# Designing a minibinder for an EF-hand protein

The target is a metazoan EF-hand domain-containing protein.

Target sequence: MGNKVGVFTDEQIEAFQDCTFFTKKEILRIFRRFRELAPNAIPKVMSSVDTNRIRLPYQQVKAMTELKENPFCERICQVFSEDGTGALSFEDFLDLFSVLSEIAPRELKTVYAFKIYDFDGDNYLGKEDLRSTLRCLTRNELSEEEVEFVVEKVLEETDLDDDGKLSYIEFEHVISRSPDFMTTFHVRI

Starting binder: SRNREIIRRVLELIEEVVETYVRSVLDDDDDDPEDIVEIVNFLFSLLFFLVPLVYKLLRKEEEEERR

This is the structural model for those sequences.
């Protein structure tokens, strides 16, 4: 019998553990991070309704370390936002951290990468999706001519079928054959 | 050539964006540099499709100019 008022009941914690890769301590640490983004909006004790209904707007969520300089920050928030507005509930926030986790399978990360690239949500990566992706990666500094040139060349390299679109399966195939990022960029950390 | 210049410019812009992101994450106090590799690897999963293809295009242009 506990006399402490916890953020979550034991039943809530168990449910989160069944749906994520996290321990109780990690779940509570993630909640602390969530509440720190908006301490006046997030109660210290969360009901089961609160964990889904209370949402932080994009403008507050984008301040997260993992997002603030991420070129896909807005897309990440849109994809993980269950109501599609870019505002994140605590449950959405947990899902985001679950995919970020080292333990998350590469296949899961690839599913989310595809969703992030699929700006129009049609389950294919078309030319406009590629244009939007390239513009994000280059912070809109490319001219329209430069964007078109690169997109057309990338499409030629992917051996796409005649419709000029990539399905998830085709995207996953390209990703599975790609070299490791550290080797490609020669990044110095 | 004009083609190579465009491709190099794209890669330079992408590298600047990646460096800004990595630096921002590293400045988040007391993170072990090895843990930052995990975060960079997730960002790389988001980049796996387009970035390697742009590097391949650059190499093709360089080979053509070398004969």
């Amino acid at each position: 019998m506990g006399n402490k008022v916890g953020v979550f009941t034991d039943e809530q914690i168990e449910a989160f553990q069944d749906c994520t890769f996290f321990t109780k301590k990690e779940i509570l640490r993630i909640f602390r991070r969530f509440r720190e983004l908006a301490p006046n909006a997030i109660p210290k004790v969360m009901s089961s309704v609160d964990t889904n209904r209370i949402r932080l707007p994009y403008q507050q969520v984008k301040a997260m370390t993992e997002l603030k300089e991420n070129p896909f920050c807005e897309r990440i928030c849109q994809v993980f936002s269950e109501d599609g507005t870019g505002a994140l509930s605590f449950e959405d926030f947990l899902d985001l951290f679950s995919v970020l986790s080292e333990i998350a399978p590469r296949e899961l990360k690839t599913v989310y990468a595809f969703k992030i690239y699929d700006f129009d949500g049609d389950n294919y990566l078309g030319k406009e999706d590629l244009r939007s992706t390239l513009r994000c990666l280059t912070r809109n500094e490319l001219s329209e001519e430069e964007v078109e040139f690169v997109v057309e060349k990338v499409l030629e390299e992917t051996d796409l079928d005649d419709d000029g679109k990539l399905s998830y399966i085709e995207f996953e195939h390209v990703i599975s054959r790609s070299p490791d990022f550290m080797t490609t960029f020669h990044v110095r950390i | 050539s004009r083609n190579r210049e465009i491709i190099r410019r794209v890669l330079e812009l992408i590298e600047e964006v990646v460096e800004t992101y990595v630096r921002s994450v590293l400045d988040d106090d007391d993170d072990d540099p090895e843990d930052i590799v995990e975060i960079v690897n997730f960002l790389f999963s988001l980049l796996f499709f387009l970035v390697p293809l742009v590097y391949k295009l650059l190499r093709k242009e360089e080979e053509e100019e070398r004969r």

All structures and outcomes here are computed predictions, untested by experiment.

## Round 1: E38D/L47E

Problem: The starting binder is our first reference. Its E38 lies against the like-charged target E102, and its L47 against target L137. What does E38D/L47E do?

Solution: Predicted binding is about the same, so the reference stands. D38 stays beside E102 and adds a backbone hydrogen bond to target L100, while E47 only grazes target Y117. The mutations may be harmless or may offset each other.

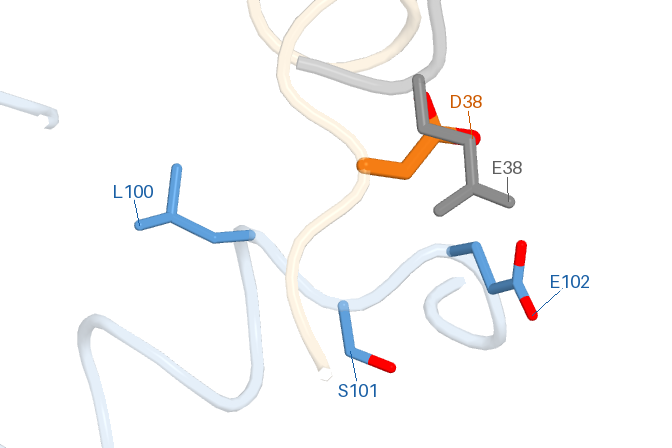
E38D near target L100, S101 and E102, with the old side chain gray, the new one orange and target residues blue. Throughout, dashed lines are the polar contacts of just the one model drawn; the discussion ignores those that don't recur across predictions.

## Round 2: L50A

Problem: Binder L50, in helix 2, nestles among target L134, L137 and V154. How does L50A fare?

Solution: The modelled interface deteriorates, and the mutation is dropped. A50 hardly reaches L137, and the binder shifts. Alanine probably leaves this hydrophobic pocket underfilled.

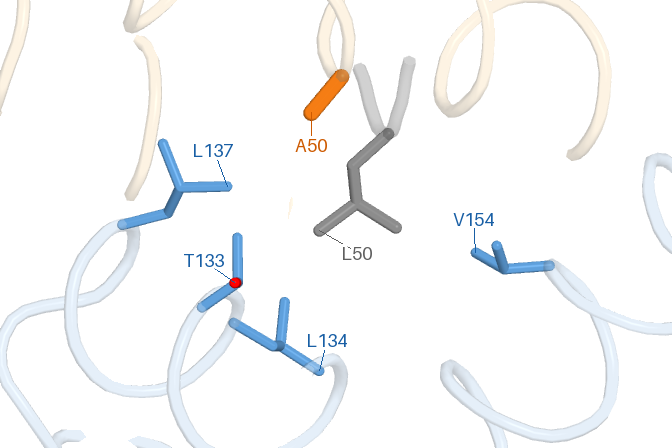
L50A with target T133, L134, L137 and V154.

## Round 3: R2A/I7E

Problem: In binder helix 1, R2 forms a salt bridge with target E145, and I7 rests on target F149. What follows from R2A/I7E?

Solution: Predicted binding is far weaker, and we keep the reference. A2 has no steady partner, while E7 still meets F149. A carboxylate likely suits that aromatic ring poorly, though the lost bridge may contribute.

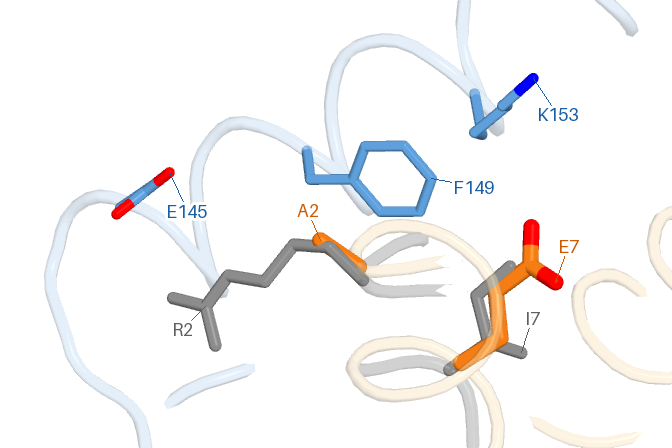
R2A/I7E with target E145, F149 and K153.

## Round 4: I7V

Problem: What if the mutation is I7V alone, shortening the binder side chain on target F149?

Solution: The prediction hardly moves, and I7 stays. V7 only brushes F149, suggesting that close packing is dispensable here, at least for a nonpolar residue.

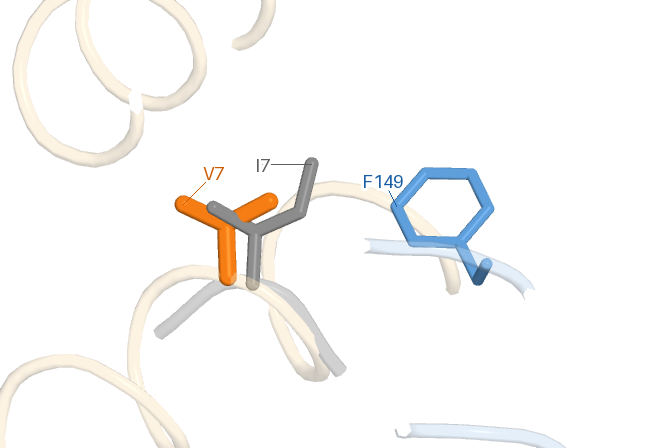
I7V beside target F149.

## Round 5: I6F/I7Q

Problem: Binder I6 touches target E146 and F149, sharing the latter with I7. What comes of I6F/I7Q?

Solution: The predicted loss is large, and the pair is discarded. The binder cannot be placed reliably, so its contacts are unknown. Bulk at position 6 or polarity at 7 could be responsible.

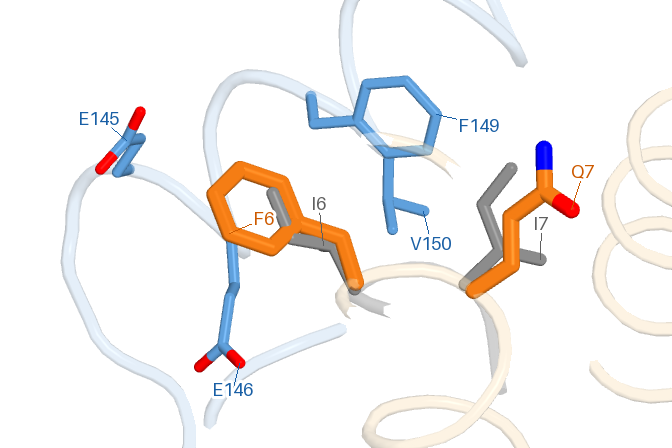
I6F/I7Q with target E145, E146, F149 and V150.

## Round 6: L13N/F48I

Problem: Binder L13 contacts target T138, E141 and L142. Binder F48 lies against target R106, I175 and F181, with a backbone hydrogen bond to S178. Where does L13N/F48I leave us?

Solution: The pair scores about level with the reference, which stays. N13 retains T138 and E141, and I48 meets target F181 and F185. Neither original side chain appears essential.

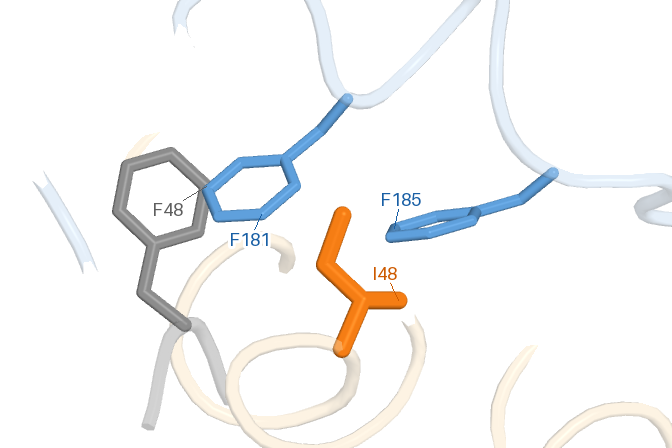
F48I with target F181 and F185, the old binder overlaid on the new pose.

## Round 7: E38G

Problem: E38G removes the binder's acidic side chain beside target E102. Does it matter?

Solution: Predicted binding is essentially unchanged, so E38 remains. G38 skims target L100, S101, E102 and K109. Any relief from repulsion may be offset by lost packing or glycine's poor helix propensity.

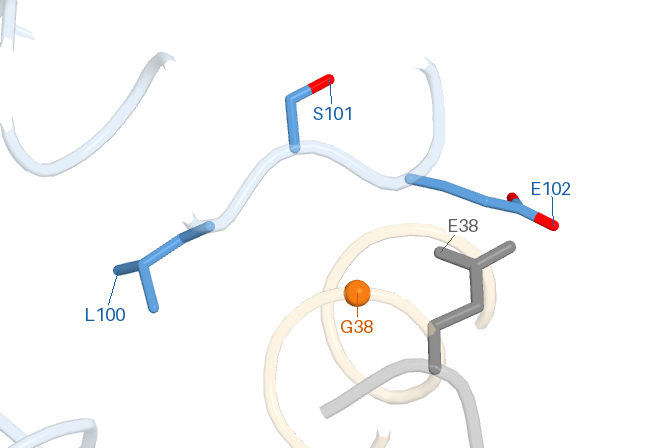
E38G near target L100, S101 and E102.

## Round 8: V17Y

Problem: Binder V17 sits against target P71 and R139. What is the effect of V17Y?

Solution: The modelled interaction gets weaker, and V17 stays. Y17 keeps both partners, reaches target L137 and hydrogen-bonds to the backbone of target E69, while binder T20 loses E69. These contacts do not clearly explain the loss.

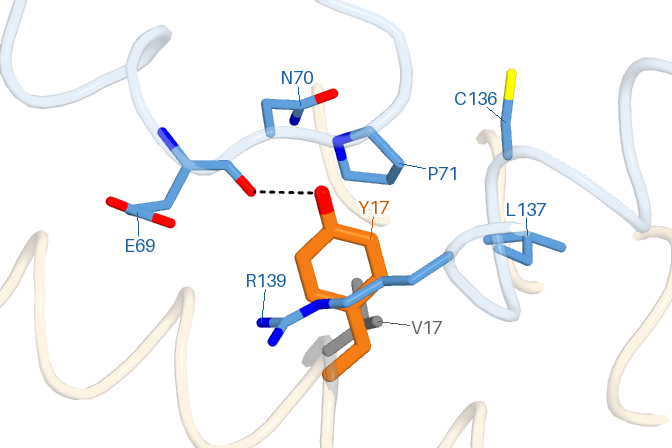
V17Y with target E69, N70, P71, L137 and R139.

## Round 9: L13F/V54M

Problem: Binder L13 lies along target T138, E141 and L142, while binder V54 scarcely reaches target V150. How does L13F/V54M compare?

Solution: It is inferior by the score and is set aside. F13 keeps the same partners and M54 engages V150, but binder V10 loses target L142 and binder V17 loses target R139. Added bulk at either site may displace helix 1.

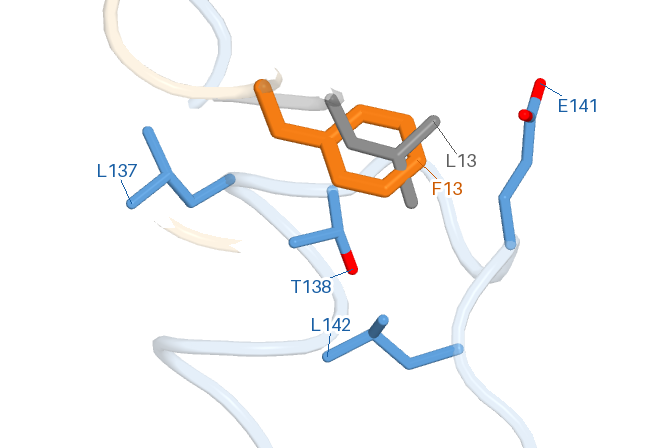
L13F with target L137, T138, E141 and L142.

## Round 10: L43H/L53H

Problem: Binder L43 grazes target N70 and P71, and binder L53 packs against target V154 and T158. What happens with L43H/L53H?

Solution: Predicted binding is weaker, so both leucines remain. H43 hydrogen-bonds to N70, while H53 keeps T158 but loses V154. The new bond perhaps cannot repay the loss of nonpolar surface, though neither mutation is tested alone.

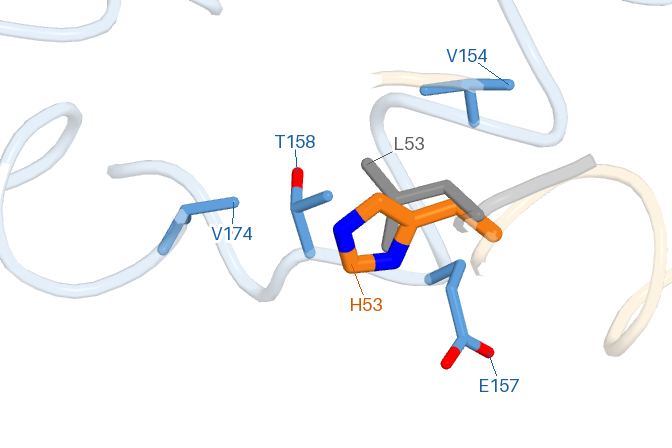
L53H with target V154, E157, T158 and V174.

## Round 11: V10F

Problem: Binder V10 leans on target L142. What does V10F bring?

Solution: It brings a predicted loss and is not kept. F10 leaves L142 for target L134 and T138. The ring is probably too large for the space valine occupies.

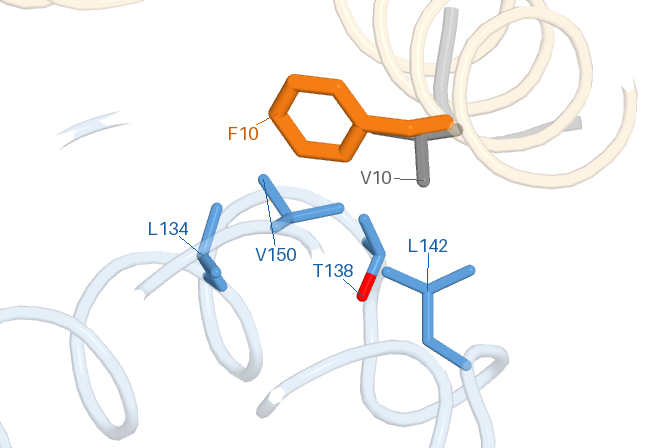
V10F with target L134, T138, L142 and V150.

## Round 12: L50Q/L57W

Problem: Binder L50 fills the pocket of target L134, L137 and V154, and binder L57 rests on target K153 and E157. What should we expect from L50Q/L57W?

Solution: The modelled interface deteriorates, leaving the reference in place. Q50 trades its packing for a hydrogen bond to target T133. W57 adds target V150 and V154 and hydrogen-bonds to E157. Given round 2, lost hydrophobic packing at 50 is the likelier cause.

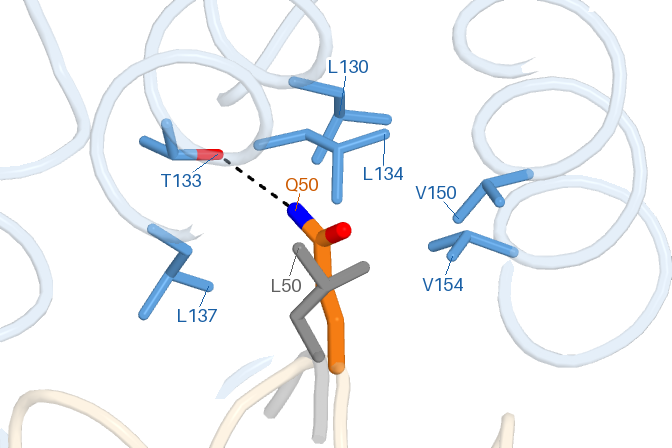
L50Q with target T133, L134, L137 and V154.

## Round 13: E34P

Problem: E34, in the loop between the binder's helices, has no steady target contact. What does E34P do?

Solution: Predicted binding is stronger, and this design becomes the reference. P34 has no steady contact either, though binder F49 picks up target L125. Proline may stiffen the loop, or removing a charge from this acidic stretch may help; the contacts cannot tell us.

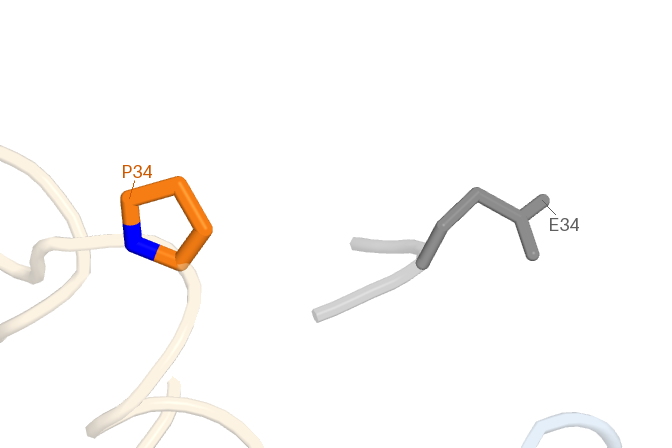
E34P, the old binder overlaid on the new pose, with no target residue close enough to draw.

## Round 14: R9K/F48R

Problem: In the new reference, binder R9 touches target L142 and hydrogen-bonds to the backbone of target E141, while binder F48 rests on target F181. How does R9K/F48R fare?

Solution: The modelled interaction gets stronger, and both mutations join the reference. K9 keeps those contacts and forms a salt bridge with target E146. R48 lies on target I175, despite the positive target R106 nearby, and binder R2 loses its bridge to target E145. The K9 bridge may help, but the starting R9 made it too, and neither mutation can be credited alone.

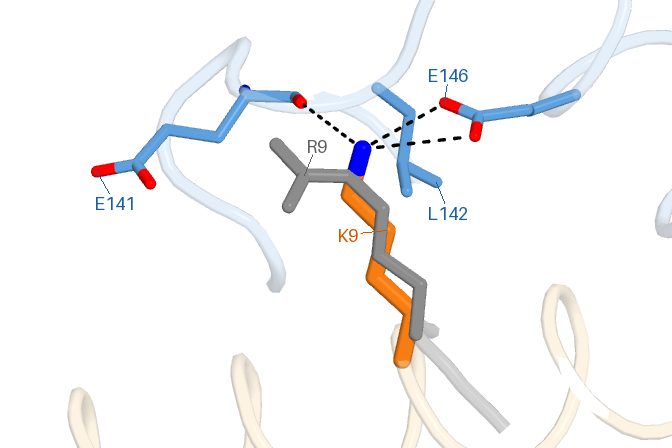
R9K with target E141, L142 and E146.

## Round 15: L13E

Problem: Binder L13 still contacts target T138, E141 and L142. What about L13E?

Solution: Predicted binding weakens, and leucine stays. E13 keeps T138 and E141 but loses L142. Neutral N13 also lost L142 in round 6 with no net cost, so repulsion from E141 is the more plausible reason.

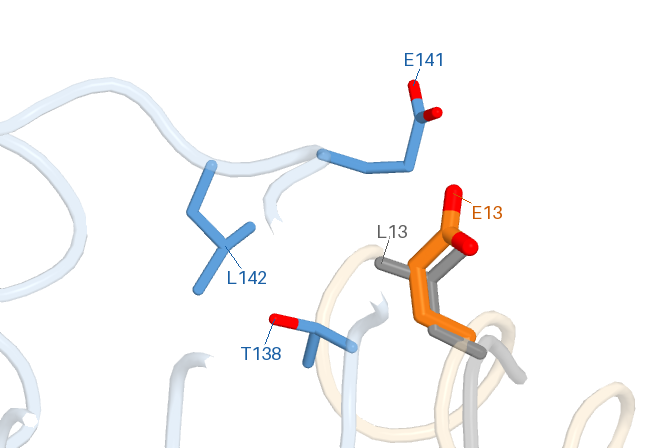
L13E with target T138, E141 and L142.

## Round 16: F42Y

Problem: Binder F42 packs against target I76 and L100. What does the added hydroxyl of F42Y change?

Solution: The variant is inferior by the score, so F42 remains. Y42 keeps L100, loses I76, and hydrogen-bonds to the backbone of target K109 and A113. Satisfying the hydroxyl may pull the ring from its hydrophobic seat.

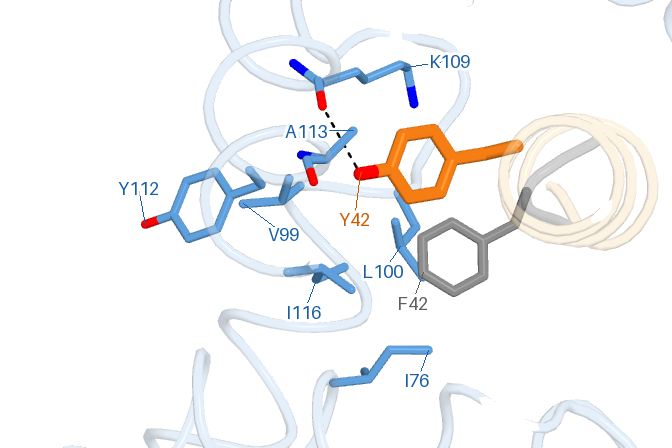
F42Y with target I76, L100, K109 and A113.

## Round 17: F49E

Problem: Binder F49 is surrounded by target Y117, T158, L166, F171, V174 and I175. What results from F49E?

Solution: Predicted binding is far weaker, and the reference holds. E49 retains only a glancing contact with I175. A charged side chain probably can neither fill this largely hydrophobic pocket nor tolerate burial there.

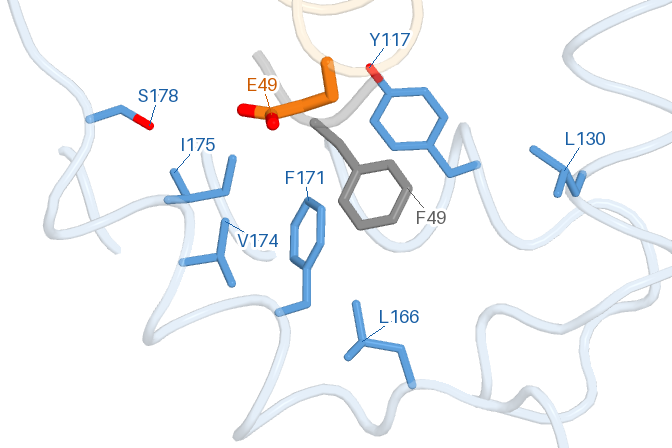
F49E with target Y117, L166, F171, V174 and I175.

## The final design

The best design, R9K/E34P/F48R, comes from round 14. Its predicted binding is far stronger than the starting binder's, and its interface is modelled with confidence.

Final binder: SRNREIIRKVLELIEEVVETYVRSVLDDDDDDPPDIVEIVNFLFSLLRFLVPLVYKLLRKEEEEERR

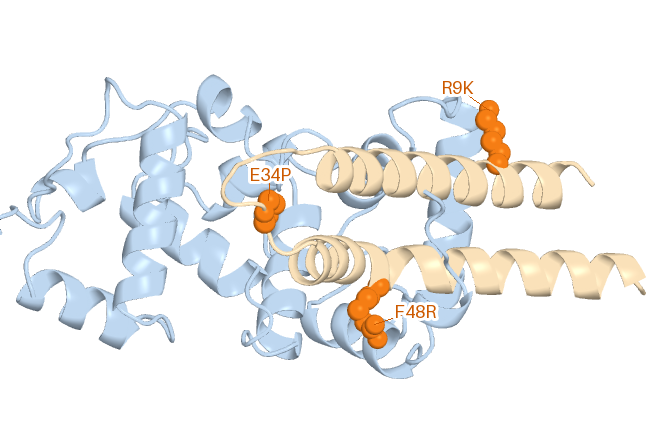
The final complex, with the target pale blue, the binder pale orange and side chains that differ from the start as orange spheres.

## What this target wants

The predictions favor a hydrophobic core on binder helix 2: phenylalanine at 49 in the pocket around target Y117 and F171, leucine at 50 against target L134, L137 and V154, and phenylalanine at 42 against target I76 and L100. Avoid charge at 49, a small or polar residue at 50, and a hydroxyl at 42.

On binder helix 1, they favor valine over aromatic rings at 10 and 17, no negative charge at 13 beside target E141, and probably a modest nonpolar residue at 7 near target F149.

Binder position 38 appears tolerant. Proline at loop position 34 is favored, as is the combination of lysine at 9, by target E146, with arginine at 48. Throughout, extra hydrogen bonds gained at the expense of hydrophobic packing bring no predicted benefit.